# Antibody Recognition of a DUF6455 Protein: A Case Study in Interface Mutations

Target, DUF6455 domain-containing protein (Alphaproteobacteria): MRWIDRLNERAELMGRMMETIGALNAAPHGMLAASELRLAAHRCLNCRQAEECLSWLDTHAGGADAAPDLCPNAALFADWKTRL

Starting antibody Fv, heavy chain H: and light chain L:, each numbered sequentially: VH: QVQLVQSGAEVKKPGASVKVSCKASGYTFLLSYIHWVRQAPGQGLEWMGTINPLDGNTNYAQKFQGRVSMTRDTSTSTVYMELSSLRYEDTAVYYCARNNLLVQLLLGDNSAHLLDYWGQGTLVTVSS VL: QSVLTQPASVSGSPGQSITISCTGTSSYIGENNAVSWYQQHPGKAPKLMIYEVSKRPSGVSSRFSGSKSGNTASLTISGLQAEDEADYYCFSSNSNLQLVFGGGTKLTVL

A model of the two together, with the target as the first chain:
């Protein structure tokens, strides 16, 4: 079940990224939030830089103000942080 | 490693309440639903409800509306299930189980909920 | 009684194939409803065996397969082994996010 393992891996990377940059509590809620969360998860699923993402997360365990440029969700996560 | 560790067995009298805990580790706590499922001795599995730890929203089985309360403590990565007005038929093993929220979103609204990791179970006995 | 109906028990001999059915209304097992299956050995927590009708998670033997036709989902176990002796539950939801397990099926391997 390679595809489900990839889904689980990418979901965890996205969760760690949101946590690291302080976007997790700013994540949208409700029905519209489901569509934005789905979009972000789909971008992470199709991202080709998972190893670079993991390495960046490991070196920023203390936190960061923003996602790295390599993250396909960097702009979206920054926008979420401004909405709250 | 994903882990769900539940609180220990409880013995309660009819009319009392019980609060069972489920501590999560090894994943991003706020981005997974937690379900509660019980099993009376010799009986089948019974879904009780779900909590979304991100916003605290709950969805209870109709049978348990008014008697069940699910809460979370984000600082300890722990969810709680409290069942009130206990009866003898509430004697059961109570399980918590995880459903990754992002995986659920990627599979779509009509997908089955995937309870991929389970706690060890908590026996609650209601007796005089 | 669950809204998802399973036979109370099924049995088979080692090496045989068996099928466990799960029948519900179209609100639970219709064209757009995904079904999952859980295995439970005595004294243990359930284990996810099949999701989205027919897909297997990692670590589940290819001897386990799932299908759906009309309002009936089916779990098929081929090449029966002694360790397959367990209880099996189907699981689905309706459009109001009321989730339900089937009544369960005890599989005995003779």
């Amino acid at each position: 079940m390679r595809w489900i393992d990839r889904l689980n891996e990418r979901a965890e990377l996205m969760g760690r990224m949101m946590e690291t940059i302080g976007a997790l509590n700013a994540a949208p809620h409700g029905m519209l939030a489901a569509s934005e969360l789905r979009l972000a998860a789909h971008r992470c699923l199709n991202c080709r830089q998972a190893e670079e993402c993991l390495s960046w997360l490991d070196t920023h365990a203390g936190g960061a103000d923003a996602a790295p440029d390599l993250c396909p969700n960097a702009a979206l996560f920054a926008d979420w942080k401004t909405r709250l | 490693q994903v882990q769900l560790v539940q609180s220990g067995a409880e013995v309660k009298k009819p009319g009392a309440s019980v609060k069972v805990s489920c501590k999560a580790s090894g994943y991003t706590f706020l981005l997974s639903y937690i379900h509660w499922v019980r099993q009376a001795p010799g009986q089948g599995l019974e879904w009780m409800g779900t909590i979304n730890p991100l916003d605290g929203n709950t969805n209870y089985a109709q049978k348990f509306q008014g008697r069940v309360s699910m809460t979370r403590d984000t600082s300890t990565s722990t969810v709680y299930m409290e069942l009130s007005s206990l009866r003898y038929e509430d004697t059961a093993v109570y399980y918590c189980a995880r459903n990754n929220l992002l995986v659920q979103l990627l599979l779509g609204d009509n997908s089955a909920h995937l309870l991929d990791y389970w706690g060890q179970g908590t026996l609650v006995t209601v007796s005089s | 009684q669950s809204v998802l109906t399973q036979p109370a028990s099924v049995s088979g001999s080692p090496g045989q194939s068996i099928t466990i059915s799960c029948t519900g209304t179209s609100s639970y097992i219709g064209e757009n409803n995904a079904v999952s299956w859980y295995q439970q050995h005595p004294g243990k927590a359930p284990k996810l065996m099949i999701y989205e009708v027919s897909k297997r998670p990692s670590g589940v033997s290819s001897r386990f397969s799932g299908s759906k036709s009309g309002n009936t989902a089916s779990l098929t176990i081929s090449g029966l082994q002694a360790e397959d002796e367990a209880d099996y539950y189907c699981f689905s939801s309706n459009s109001n996010l009321q989730l339900v397990f089937g009544g369960g099926t005890k599989l005995t391997v003779l």

The structures and the effects on binding described here are all computed by a structure prediction model, not measured, and real binding may differ.

## 1. L:R56I/S58A

The starting design serves as the first reference. Both mutations lie in CDR-L2. L:Arg56 has no steady contact with the target, while L:Ser58 hydrogen-bonds to target Asp5. The variant is predicted to be neutral, so the reference stays. L:Ile56 and L:Ala58 each make only loose contact with target Arg2, and the hydrogen bond to Asp5 is gone, since alanine has no polar side-chain group. With two changes made together, a small gain and a small loss could be cancelling out, but the contacts cannot show this.

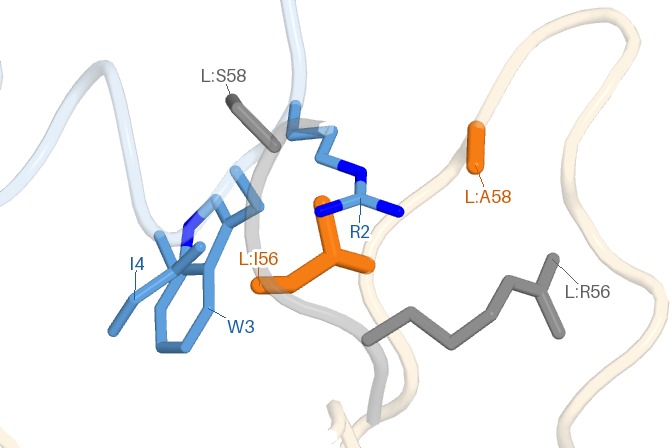
L:R56I/S58A near target Arg2, Trp3 and Ile4, with the old side chains in gray, the new ones in orange and the target's residues in blue; the old binder is laid onto the new pose. Dashes in these pictures mark polar contacts in a single prediction; the text counts only contacts that most of the models share.

## 2. H:L102I

H:Leu102, in CDR-H3, sits against target Ala11 and Met14 on a helix. The mutation exchanges it for its isomer, isoleucine. This single change comes out ahead in the prediction, and the variant becomes the new reference. H:Ile102 keeps both neighbors, and H:Thr28 in CDR-H1 now also reaches target Leu24. A likely reason is that the branched side chain fills the same greasy spot in a slightly better shape, though the contacts at position 102 itself look unchanged.

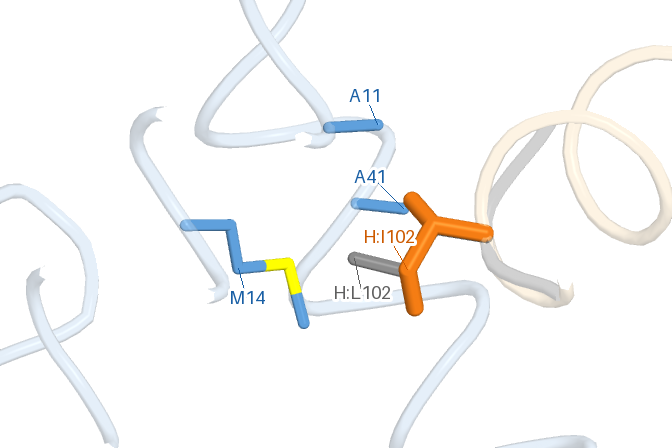
H:L102I beside target Ala11, Met14 and Ala41.

## 3. H:L31V/D55E

H:Leu31, in CDR-H1, nestles between target Met18 and Leu24. H:Asp55, in CDR-H2, lies against target His29. The variant shortens the first side chain and lengthens the second while keeping its negative charge. It is predicted to be strongly damaging, and the reference is kept. H:Val31 now meets Gly15 instead of Met18 and Leu24, H:Glu55 only grazes His29 and Gly30, and H:Thr28 loses Leu24. Valine is probably too short to fill the leucine's place, but the two mutations are not separated here.

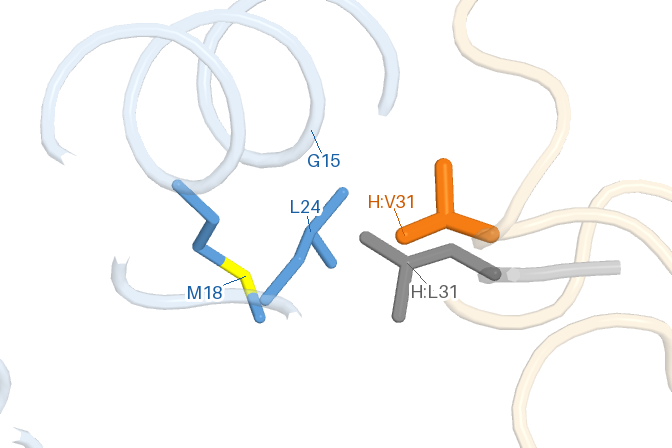
H:L31V beside target Gly15, Met18 and Leu24.

## 4. H:V103I/L107Q

Both positions belong to CDR-H3. H:Val103 contacts target Leu7 and Asn8; H:Leu107 covers Trp3 and Leu7. One mutation adds a little hydrophobic bulk, and the other replaces a hydrophobic side chain with a polar one. The variant falls far behind the reference in the prediction and is not carried forward. The whole binding pose shifts. H:Ile103 retains only Asn8, H:Gln107 has just a loose touch on Leu7, and H:Thr28 loses both Gly15 and Leu24. Glutamine's polarity suits the greasy surface of Trp3 and Leu7 poorly, which may contribute, but the share of each mutation remains unknown.

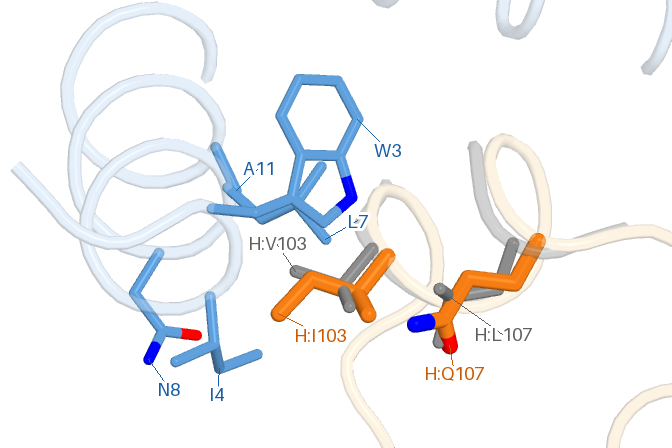
H:V103I/L107Q among target Trp3, Ile4, Leu7, Asn8 and Ala11.

## 5. H:I102F

Position 102 is tested again, now with a large aromatic ring in place of the isoleucine that rests on target Ala11 and Met14. By the score, the variant is far inferior, and the reference stands. This happens even though H:Phe102 touches more of the target, adding Arg10, Ala41 and Cys44, and new hydrogen bonds form nearby. Meanwhile H:Thr28 and H:Leu31 both lose Leu24, and H:Asp55 loses His29. The ring is probably too big for this site, so that making room for it costs contacts in the other heavy-chain loops.

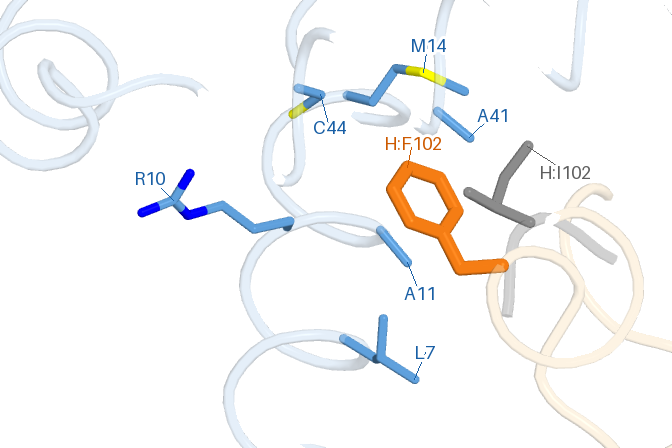
H:I102F beside target Leu7, Arg10, Ala11, Met14, Ala41 and Cys44.

## 6. H:L114I

H:Leu114, near the end of CDR-H3, has only a loose contact with target Ile4. The mutation again swaps leucine for isoleucine. Here it is predicted to be tolerated, with no real change in binding, and the reference is retained. H:Ile114 touches Ile4 just as lightly. Two side chains of equal size and similar greasiness would be expected to behave alike where so little contact is made.

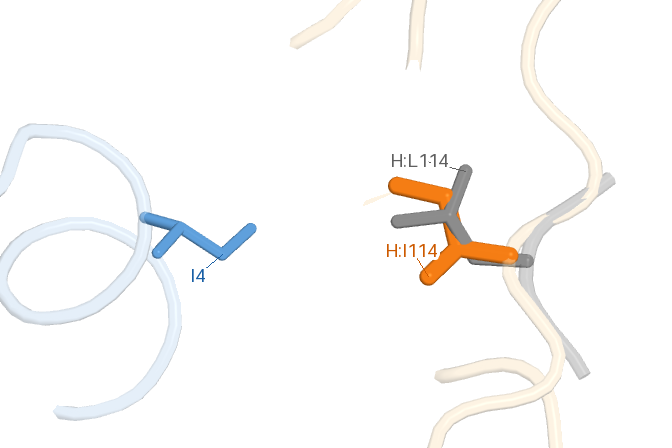
H:L114I beside target Ile4.

## 7. H:D109E

H:Asp109, in CDR-H3, has no steady contact with the target in the reference, although it forms a salt bridge with target Arg38 in the starting design. Glutamate keeps the negative charge and extends the side chain. The computed effect is neutral, and the reference does not change. H:Glu109 finds no steady partner either; the only contact lost is that of H:Thr28 with Leu24. Because the charge is the same and the side chain is largely free of the target, little difference would be expected.

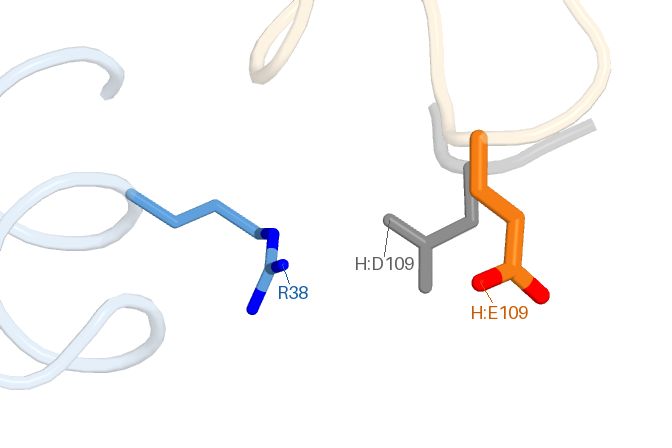
H:D109E beside target Arg38.

## 8. H:L105H/D109K

H:Leu105, at the heart of CDR-H3, lies against target Leu37 and Arg38, while H:Asp109 again has no steady contact. The variant puts histidine at the first position and reverses the charge at the second. It is computed to be highly unfavorable, leaving the reference in place. H:His105 sits on Ala34 and Leu37 but no longer on Arg38, and H:Lys109 makes no steady contact. Histidine is more polar than leucine and so probably a poorer match for this hydrophobic patch, though the lysine may also play a part.

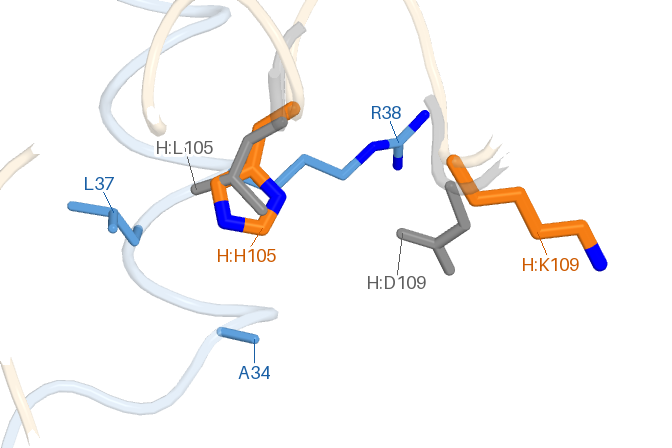
H:L105H/D109K beside target Ala34, Leu37 and Arg38.

## 9. H:L106S/L:Y51R

H:Leu106, in CDR-H3, is buried among target Leu7, Ala41, His42 and Leu45. L:Tyr51, a light-chain framework residue, covers Ile4. The mutations introduce a small polar side chain and a long positive one. Binding is predicted to be severely impaired, and the reference remains. H:Ser106 is left with loose contacts to Leu7, Arg38 and Ala41, whereas L:Arg51 still lies against Ile4. Serine is probably too small and too polar to replace the leucine, but the arginine cannot be cleared of blame.

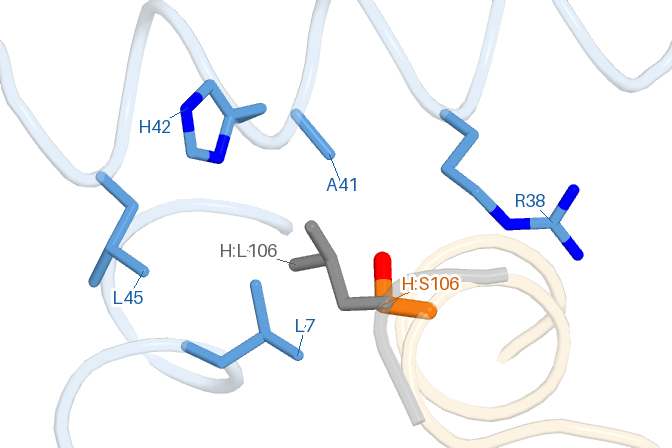
H:L106S beside target Leu7, Arg38, Ala41, His42 and Leu45.

## 10. H:L105F/L106T

Two neighboring leucines of CDR-H3 change together. H:Leu105 contacts target Leu37 and Arg38, and H:Leu106 fills the space between Leu7, Ala41, His42 and Leu45. Phenylalanine and threonine take their places. The variant ends up far behind in the prediction and is set aside. H:Phe105 covers Ala34 and Leu37, and its backbone hydrogen-bonds to Arg38. H:Thr106 reaches Trp3 and Leu7 but gives up Ala41, His42 and Leu45. The hydrogen bond between L:Ser58 and Asp5 is also lost. The smaller, more polar threonine probably leaves the site of H:Leu106 underfilled; the effect of the phenylalanine alone is not known.

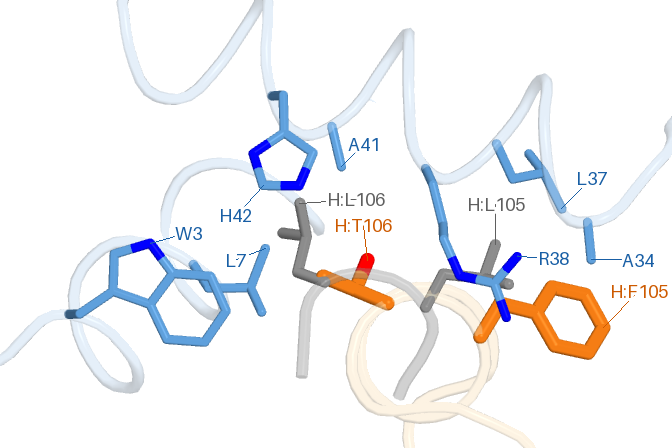
H:L105F/L106T among target Trp3, Leu7, Ala34, Leu37, Arg38, Ala41 and His42.

## 11. H:N100S/L:R56L

H:Asn100, in CDR-H3, lightly touches target Ala11. L:Arg56, in CDR-L2, hydrogen-bonds to target Arg2 through its backbone, while its positive side chain lies near that residue's like charge. The variant is predicted to improve binding and becomes the new reference. H:Ser100 touches Ala11 as lightly as before. L:Leu56 now rests on Arg2, and the backbone of L:Val60 gains a hydrogen bond to the same residue. Relief of the repulsion between two positive charges is a plausible reason, although the mutations are not tested apart.

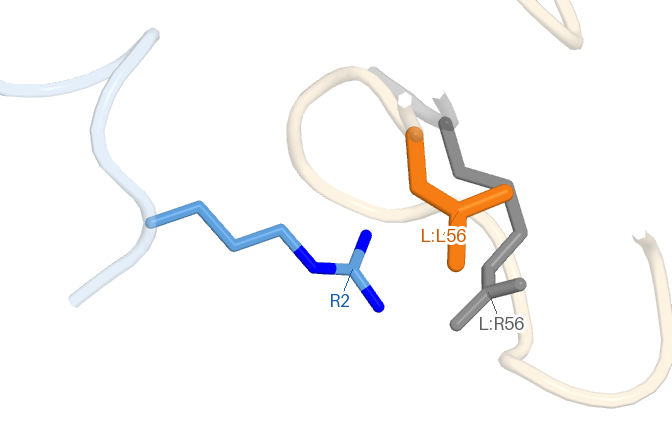
L:R56L beside target Arg2.

## 12. H:L105E/L106V

The same leucine pair, still in contact with target Leu37 and Arg38 on one side and Leu7, Ala41, His42 and Leu45 on the other, now becomes glutamate and valine. The variant is predicted to be very damaging, so the reference is unchanged. H:Glu105 does form a salt bridge with Arg38, along with a backbone hydrogen bond, but it loses Leu37. H:Val106 contacts Trp3 and Leu7 and misses the other three residues. The new charge pair apparently does not repay the lost hydrophobic contact, whichever mutation costs more.

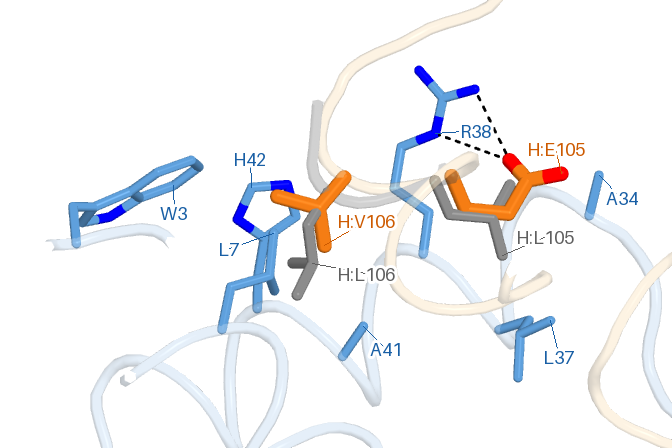
H:L105E/L106V among target Trp3, Leu7, Ala34, Leu37, Arg38, Ala41 and His42.

## 13. H:L105D/L:L56E

H:Leu105 lies on target Leu37 and Arg38, and L:Leu56 on target Arg2. Both mutations place a negative charge next to an arginine. By the score, the variant is much inferior, and the reference holds. L:Glu56 gains a salt bridge and a backbone hydrogen bond with Arg2, yet H:Asp105 keeps only Arg38 and loses Leu37, and the L:Val60 hydrogen bond disappears. A short, charged side chain is probably a poor substitute for leucine beside Leu37. Whether L:Glu56 helps or harms by itself is unresolved.

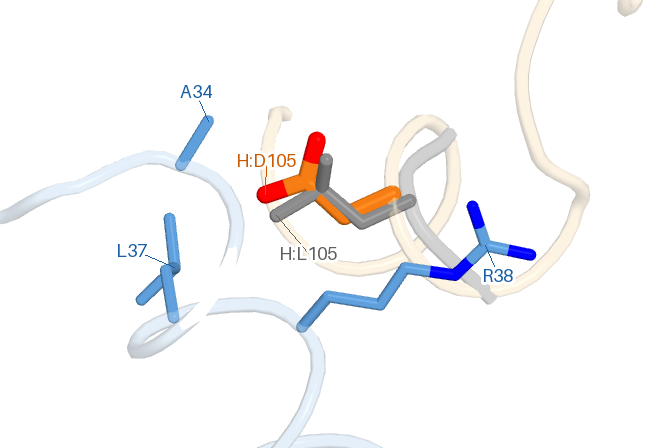
H:L105D beside target Ala34, Leu37 and Arg38.

## 14. H:S32G/L:P57Y

H:Ser32, in CDR-H1, has no steady contact with the target. L:Pro57, in CDR-L2, offers a backbone hydrogen bond to target Arg2. One mutation removes a side chain, and the other adds a large aromatic one. The variant is predicted to be advantageous and takes over as the reference. L:Tyr57 keeps the backbone hydrogen bond, lies against Ile4 and hydrogen-bonds to Asn8. H:Gly32 still touches nothing steadily, while H:Thr28 gains a hydrogen bond to the backbone of Gly15. Tyrosine, both aromatic and polar, likely suits this mixed surface, though the glycine may contribute.

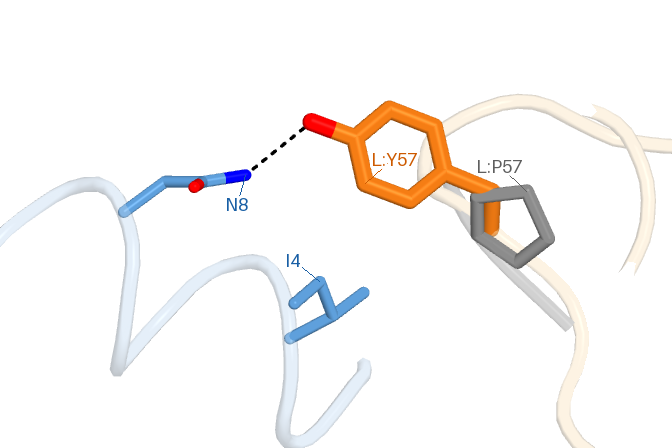
L:P57Y beside target Ile4 and Asn8.

## 15. H:V103A

H:Val103, in CDR-H3, rests on target Leu7. The mutation trims it to alanine and is made alone. It is predicted to impair binding, clearly though not drastically, and the reference is kept. H:Ala103 has only slight contact with Leu7 and Asn8. H:Leu107 moves from Leu7 to Trp3, and H:Leu31 loses Met18. The smaller side chain probably leaves Leu7 poorly covered.

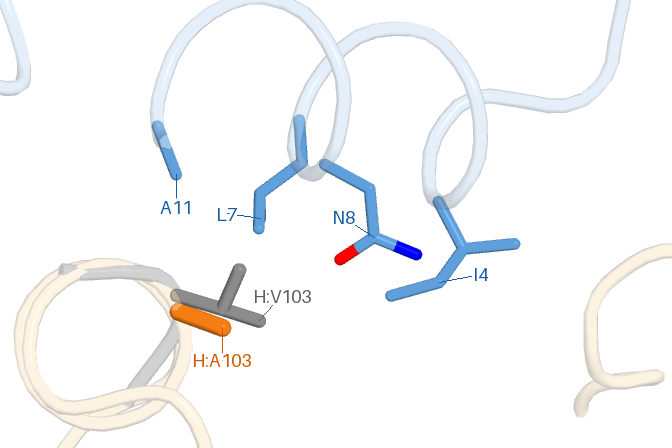
H:V103A among target Ile4, Leu7, Asn8 and Ala11.

## The best design

The H:S32G/L:P57Y variant is the overall best. It also carries H:L102I, H:N100S and L:R56L, and is predicted to be far superior to the starting design.

Best design: VH: QVQLVQSGAEVKKPGASVKVSCKASGYTFLLGYIHWVRQAPGQGLEWMGTINPLDGNTNYAQKFQGRVSMTRDTSTSTVYMELSSLRYEDTAVYYCARNSLIVQLLLGDNSAHLLDYWGQGTLVTVSS VL: QSVLTQPASVSGSPGQSITISCTGTSSYIGENNAVSWYQQHPGKAPKLMIYEVSKLYSGVSSRFSGSKSGNTASLTISGLQAEDEADYYCFSSNSNLQLVFGGGTKLTVL

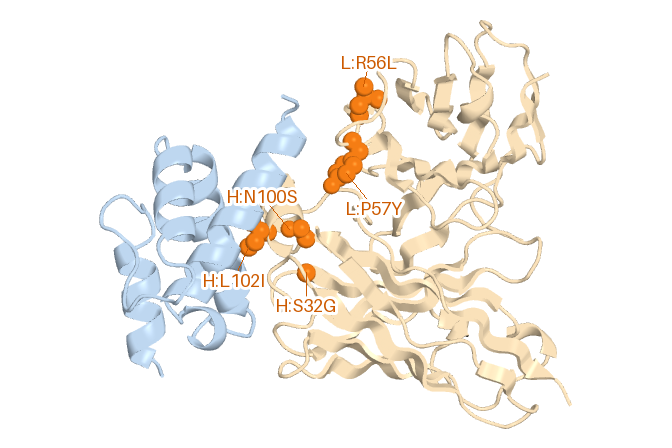
The whole final complex, with the target in pale blue, the binder in pale orange and the side chains that differ from the start as orange spheres.

## What this target wants from a binder

The predictions favor a hydrophobic CDR-H3 laid across the target's helices. Leucine is the best choice tried at H:105, against Leu37 and Arg38, and at H:106, among Leu7, Ala41, His42 and Leu45. Every replacement at these positions fares far worse, though always alongside a second mutation. At H:102, facing Ala11 and Met14, isoleucine is favored over leucine, and phenylalanine is strongly disfavored. H:103 needs at least valine's bulk, since alanine alone is worse; isoleucine is tested only together with H:L107Q.

In CDR-H1, leucine at H:31 appears to suit Met18 and Leu24, with the doubt that valine is tried only together with H:D55E. On the light chain, the favored design has leucine at L:56 near Arg2 and tyrosine at L:57 near Ile4 and Asn8, but each arrives with a heavy-chain mutation that may share the credit.

The main things to avoid are polar or charged side chains in place of the central leucines, even where a salt bridge to Arg38 results, and excess bulk at H:102. Conservative changes at H:109 and H:114 make little predicted difference, so those positions offer some freedom for mild substitutions.